Scientist: The target is a pentapeptide repeat-containing protein from Cyanobacteriota, possibly just one domain of it: MRRVRDIDLLTAYLKGDRQFRETDLSHADFFAADLRDIDFTGSDLTNAYLPYANLSQSCLSGSQLFGAELDNAKLYQTDLSGADLRGVNLARASLRGANLHGANLQGANLQGADLYDADLTQTNLQHANLSRANFAFAQLMGADVRGSNFFRARNLDLRGAMLDSMTIRPDGYRADHY

The starting design is a 64-residue minibinder: MSKELRFEIKMRMWKLAQTAETDEEYMEKVLALLKEKGVTDPEEAKKLITIAILMRAQAKKRKQ

Predicted starting complex, target first:
Amino acid sequence: MRRVRDIDLLTAYLKGDRQFRETDLSHADFFAADLRDIDFTGSDLTNAYLPYANLSQSCLSGSQLFGAELDNAKLYQTDLSGADLRGVNLARASLRGANLHGANLQGANLQGADLYDADLTQTNLQHANLSRANFAFAQLMGADVRGSNFFRARNLDLRGAMLDSMTIRPDGYRADHY
Amino acid sequence: MSKELRFEIKMRMWKLAQTAETDEEYMEKVLALLKEKGVTDPEEAKKLITIAILMRAQAKKRKQ
Repeated sequence: MRRVRDIDLLTAYLKGDRQFRETDLSHADFFAADLRDIDFTGSDLTNAYLPYANLSQSCLSGSQLFGAELDNAKLYQTDLSGADLRGVNLARASLRGANLHGANLQGANLQGADLYDADLTQTNLQHANLSRANFAFAQLMGADVRGSNFFRARNLDLRGAMLDSMTIRPDGYRADHY
Repeated sequence: MSKELRFEIKMRMWKLAQTAETDEEYMEKVLALLKEKGVTDPEEAKKLITIAILMRAQAKKRKQ
């Protein structure tokens, strides 16, 4: 996998380049970067620093985002299908219309994230923090939400998801409380 | 440099990139910010200035 420096990518992006498939961008510093419409398919963004970045309408399908910081990022209609998002910080990110189908979000922080109309089908959300997140029109069929926290989540529909006794419902009670 | 200080510098550079009227005003304020925050290592300062320049270029392109 070819390594590209964050500064070189940003320079190329300003020149109109959008194709960065299967690229080593681990630890890249993309704080507040405009990366709309970029193709990061299969790329390595492990531990990348992306707070406030705009990745709207970008493709990160099958990418490695383990441990990345994406708090407050804009991910409108972003393709994250099959991505490795374990331990990612997505607090307060906008994921409206994002495709997270089959993604691994185990242990991710999605506190206050906006998941309006997101595809979360078949996701691994085990032990994720989804407190205060907005799930209006989100799809959770086949998602694994064992041990996850939905305290004060809005518009949650868990039909077809896998829960356990440690899953925290929006009202703060564990799933087996009732 | 601490993670908190680095975040603060980048956030302020990003906000300045969107609000400064000229590139000269922007760079003057970025350099003043680095001095205010005690950024003395020349290699770290060079990296932050490069980031600042890229932030400004992106901000100007978004306004078009």

How does it sit?

Colleague: The structures and binding outcomes here are all computed predictions, with no assay behind them. On the binder's first helix, Phe7, Lys10, Met11 and Trp14 cover target loop residues Phe31, Ala32 and Tyr52. On its third, Thr50, Leu54 and Ala57 lie along the target helix bearing Ile7, Leu10 and Leu14. Salt bridges reach the target's Asp29, Asp34 and Glu69.

Scientist: The first trial puts methionine in place of Ile51, a third-helix residue that only grazes the target's Asp29. Does it bind less well than the start?

Colleague: No, it is predicted to bind far better. Met51 rests against the target's Asp6, Ile7 and Asp29, probably because a longer, unbranched chain reaches further. This becomes the parent, the design that subsequent swaps build on.

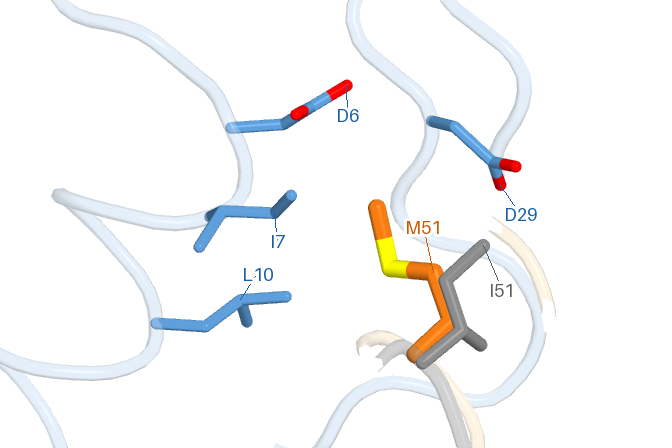
Methionine in place of binder Ile51, with the old side chain gray, the new one orange, and target Asp6, Ile7, Leu10 and Asp29 blue. In every panel, a dashed line is a polar contact in that particular model; the discussion ignores those that don't recur across predictions.

Scientist: Next come leucine in place of Lys10, which pairs with the target's Asp29 and touches its Phe31, and valine in place of second-helix Tyr26, which has no lasting target contact. Are they tolerated?

Colleague: Yes, predicted affinity even improves, and both carry forward. Leu10 meets the target's Phe31 and Tyr49, while binder Arg6 takes over Asp29. Val26 stays off the interface, and the binder's Trp14 and Arg62 lose their hold on target Tyr52 and Asp34, respectively. Leucine plausibly suits those aromatic rings, but neither swap can be credited alone.

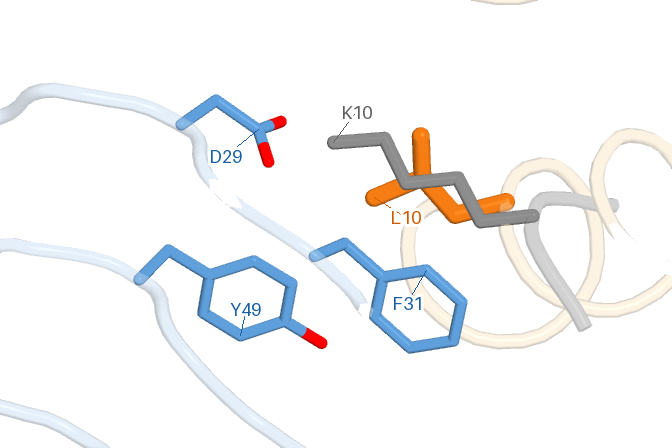
Leucine in place of binder Lys10, near target Asp29, Phe31 and Tyr49.

Scientist: Take tryptophan in place of Arg6, that new partner of Asp29, with leucine in place of Gln58, which touches the target's Leu14 and Asp34 and hydrogen-bonds to Asp34's backbone. Can I order this without risking binding?

Colleague: No, predicted binding drops sharply, and no reliable bound arrangement emerges. Neither replacement can reproduce the old polar interaction, so either could be responsible. The parent stays.

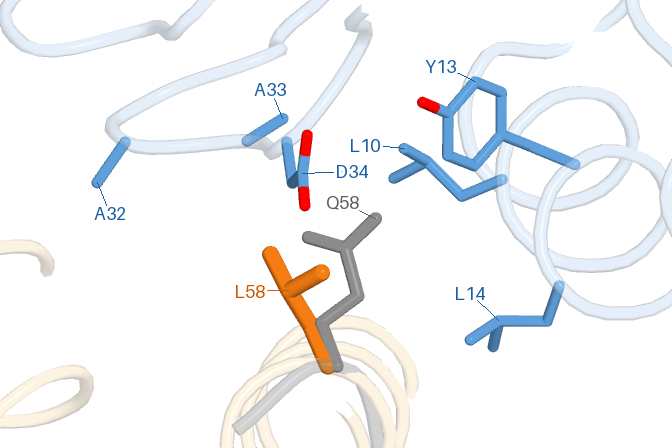
Leucine in place of binder Gln58, overlaid on the parent's pose near target Leu14 and Asp34.

Scientist: In the parent, Met51 leans on the target's Asp29. Does arginine in place of Met51 cost us anything?

Colleague: No, predicted binding holds about level. Arg51 forms a salt bridge with target Asp29, hydrogen-bonds to the backbone of Asp29 and Phe31, and touches Ile7, Leu10 and Phe30. Binder Lys47 loses its salt bridge to target Asp6. That loss, or the cost of burying a charge, may offset the gains. We keep methionine.

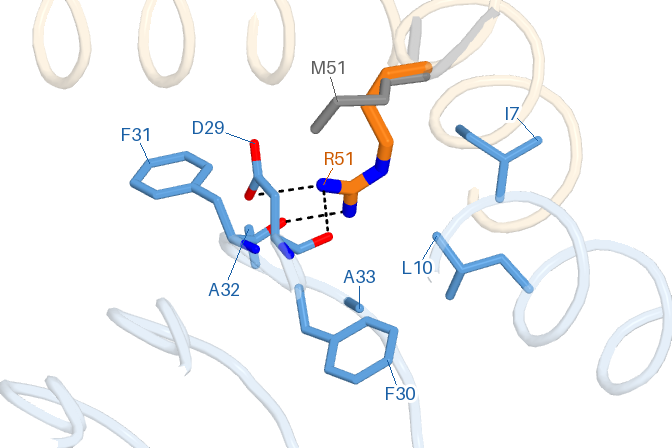
Arginine in place of binder Met51, among target Ile7, Leu10, Asp29, Phe30 and Phe31.

Scientist: Binder Phe7 lies against the target's Phe31 and Tyr52. With leucine in place of Phe7, is binding weaker than the parent's?

Colleague: Yes, far weaker in the prediction. Leu7 keeps Phe31 but misses Tyr52, although binder Arg62 regains its salt bridge to target Asp34. The broad ring seems necessary to span both aromatics, so it stays.

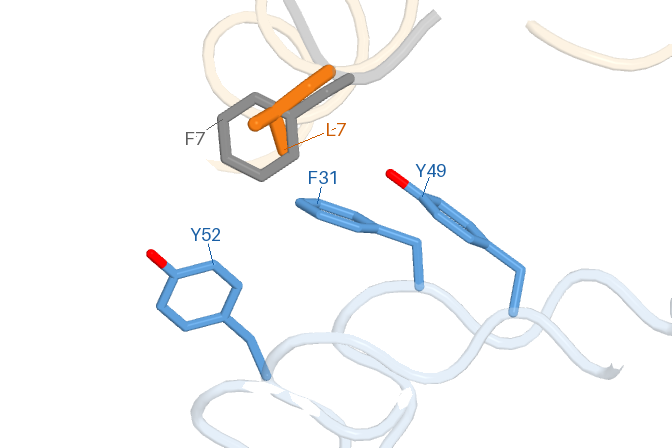
Leucine in place of binder Phe7, near target Phe31, Tyr49 and Tyr52.

Scientist: Binder Lys3 pairs with the target's Glu69. Is arginine in place of Lys3 tolerated?

Colleague: Yes, with predicted affinity about unchanged. Arg3 makes the same salt bridge, and binder Arg62 again finds target Asp34. Either positive side chain apparently serves, and the parent keeps lysine.

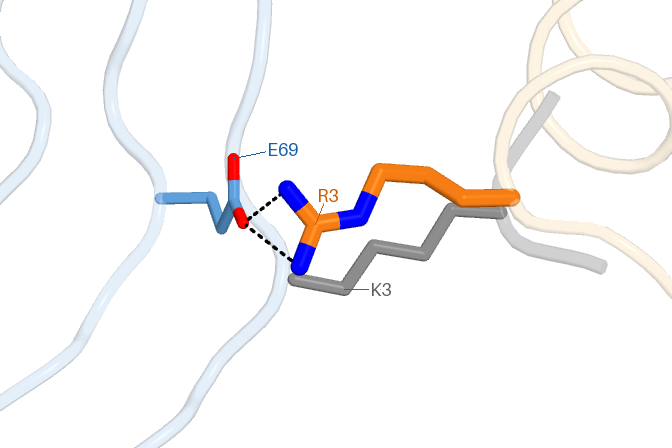
Arginine in place of binder Lys3, beside target Glu69.

Scientist: Binder Ala57 sits against the target's Leu14. Can I safely order valine in place of Ala57?

Colleague: No, binding is expected to drop. Val57 still touches Leu14, so the contacts don't explain it. Valine may crowd the spot or suit the helix less well. Alanine remains.

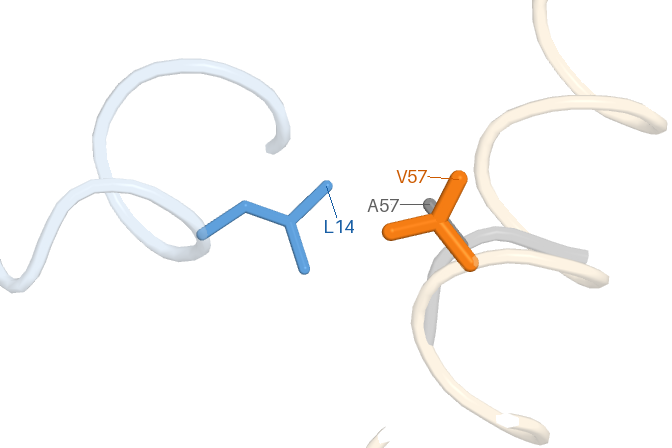
Valine in place of binder Ala57, beside target Leu14.

Scientist: Now isoleucine in place of binder Leu10, which touches the target's Phe31 and Tyr49, together with leucine in place of Gln58, the partner of target Leu14 and Asp34. Is there a cost?

Colleague: Yes, a large predicted loss, with no dependable placement on the target, so neither is kept. Leu58 is common to both pairs that fare this way, but this trial can't separate it from Ile10.

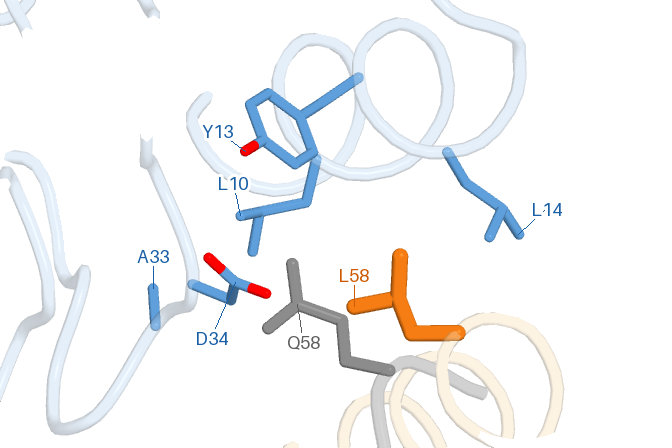
Leucine in place of binder Gln58, near target Tyr13, Leu14 and Asp34.

Scientist: What about proline in place of Gln58 alone, at that same Leu14 and Asp34 contact? Does it bind less well?

Colleague: Yes, far less well by prediction, and its position on the target is uncertain. Proline can't supply glutamine's hydrogen bond and may also distort the third helix. The parent stands.

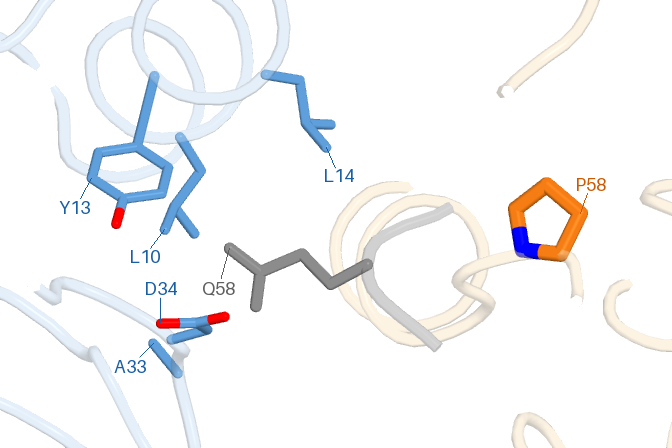
Proline in place of binder Gln58, overlaid on the parent's pose near target Leu14 and Asp34.

Scientist: Consider asparagine in place of Arg6, which pairs with the target's Asp29, plus valine in place of Met11, which touches its Phe31 and Tyr52. Are they tolerated?

Colleague: No, predicted affinity falls steeply, leaving no trustworthy binding mode. Asparagine lacks the charge and valine the reach, and either might matter. Both are dropped.

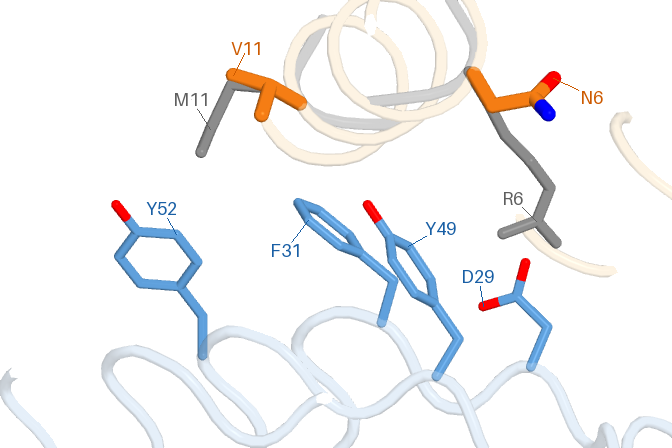
Asparagine and valine in place of binder Arg6 and Met11, overlaid on the parent's pose near target Asp29, Phe31, Tyr49 and Tyr52.

Scientist: Back to Met51 and its contact with the target's Asp29. Can I order glutamine in place of Met51 without worry?

Colleague: Yes, binding should hold roughly steady in the model. Gln51 hydrogen-bonds to Asp29. Methionine stays, but since it, arginine and glutamine all serve, a flexible chain without isoleucine's branch near the backbone seems to matter more than polarity.

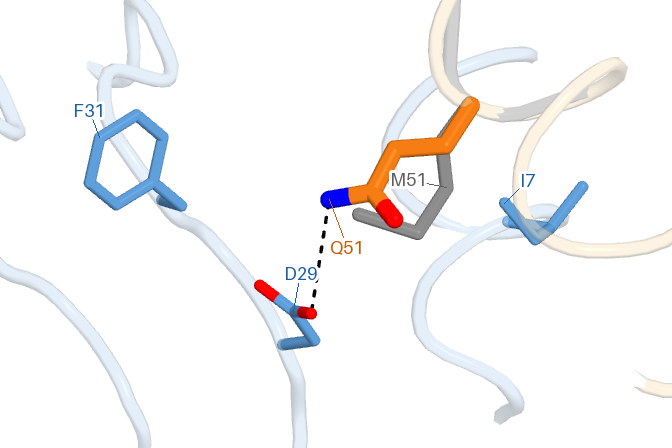
Glutamine in place of binder Met51, near target Ile7, Asp29 and Phe31.

Scientist: Does arginine in place of Gln58, against the target's Leu14 and Asp34, cost anything?

Colleague: Yes, much of the predicted binding is lost, and the model finds no convincing complex. Arginine could in principle pair with aspartate, but glutamine's size and backbone hydrogen bond probably fit better. Gln58 stays.

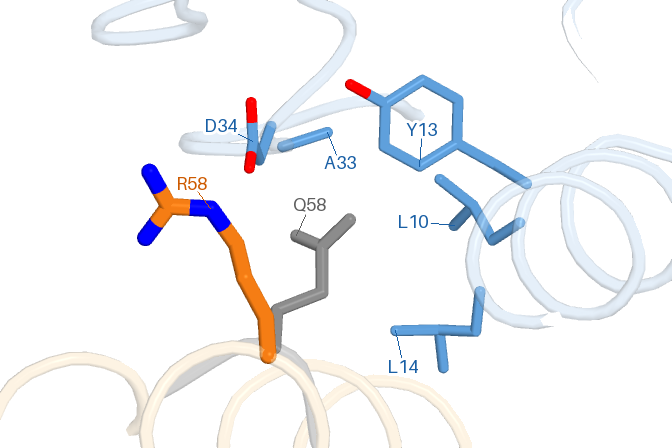
Arginine in place of binder Gln58, near target Tyr13, Leu14 and Asp34.

Scientist: Binder Leu10 rests on the target's Phe31 and Tyr49. Does glutamine in place of Leu10 weaken binding?

Colleague: No, it is predicted to bind about as well. Gln10 touches both rings and hydrogen-bonds to target Asp29, while binder Arg6 also meets Tyr49. The position apparently needn't be strictly hydrophobic. We keep leucine.

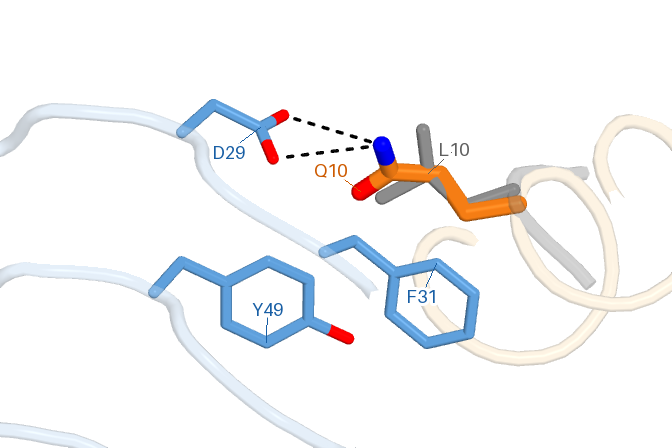
Glutamine in place of binder Leu10, near target Asp29, Phe31 and Tyr49.

Scientist: Third-helix Lys47 forms a salt bridge with the target's Asp6 and touches its Ile7. Is tyrosine in place of Lys47 tolerated?

Colleague: Yes, and predicted affinity improves, making this the parent. Tyr47 hydrogen-bonds to Asp6 and lies against both Asp6 and Ile7, while binder Met51 shifts from target Asp29 to Leu10. The ring likely adds packing surface while retaining a polar link.

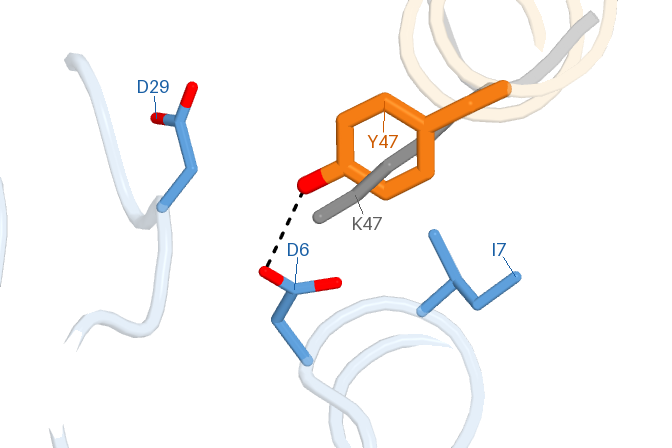
Tyrosine in place of binder Lys47, near target Asp6, Ile7 and Asp29.

Scientist: Can I order isoleucine in place of binder Leu10 by itself, against the target's Phe31 and Tyr49, without losing binding?

Colleague: No, predicted binding plunges, and no well-defined pose remains. Lysine, leucine and glutamine all fit here, so isoleucine's branch next to the backbone is the likely problem. It could also account for the earlier loss alongside Leu58. Leucine stays.

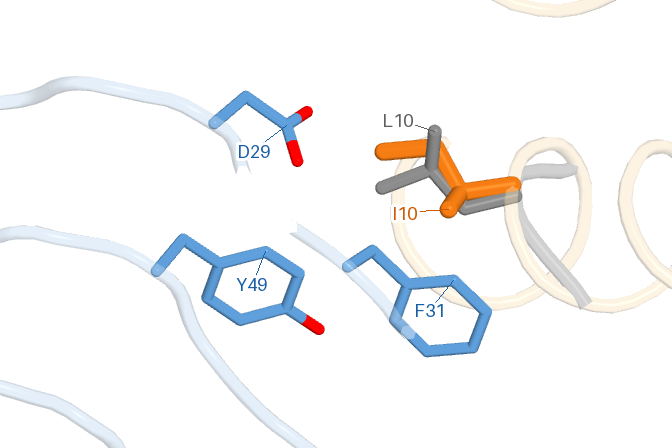
Isoleucine in place of binder Leu10, overlaid on the parent's pose near target Asp29, Phe31 and Tyr49.

Scientist: Which design comes out best?

Colleague: The one carrying Leu10, Val26, Tyr47 and Met51. It is predicted to bind far better than the start, with a confidently modelled interface: MSKELRFEILMRMWKLAQTAETDEEVMEKVLALLKEKGVTDPEEAKYLITMAILMRAQAKKRKQ

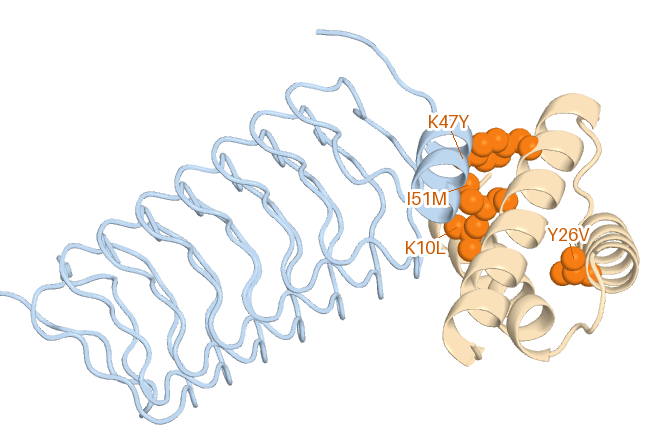
The final complex, with the target pale blue, the binder pale orange, and side chains that differ from the start as orange spheres.

Scientist: So what does this target want from a binder?

Colleague: Over the target's Phe31, Tyr49 and Tyr52, the predictions favor an aromatic ring at binder position 7 and leucine or glutamine at 10. Met11 and an Arg6 paired with target Asp29 look worth keeping, though neither is changed alone.

Along the target's helix, they favor tyrosine at binder position 47, a long, flexible chain at 51 and a small alanine at 57, with Thr50 and Leu54 completing the packing. Glutamine at 58 links target Leu14 to the Asp34 backbone, and every variant replacing it fares much worse.

They argue against isoleucine at binder positions 10 and 51, valine at 57, leucine at 7, and proline or arginine at 58. Extra salt bridges and hydrogen bonds do not by themselves promise better predicted binding.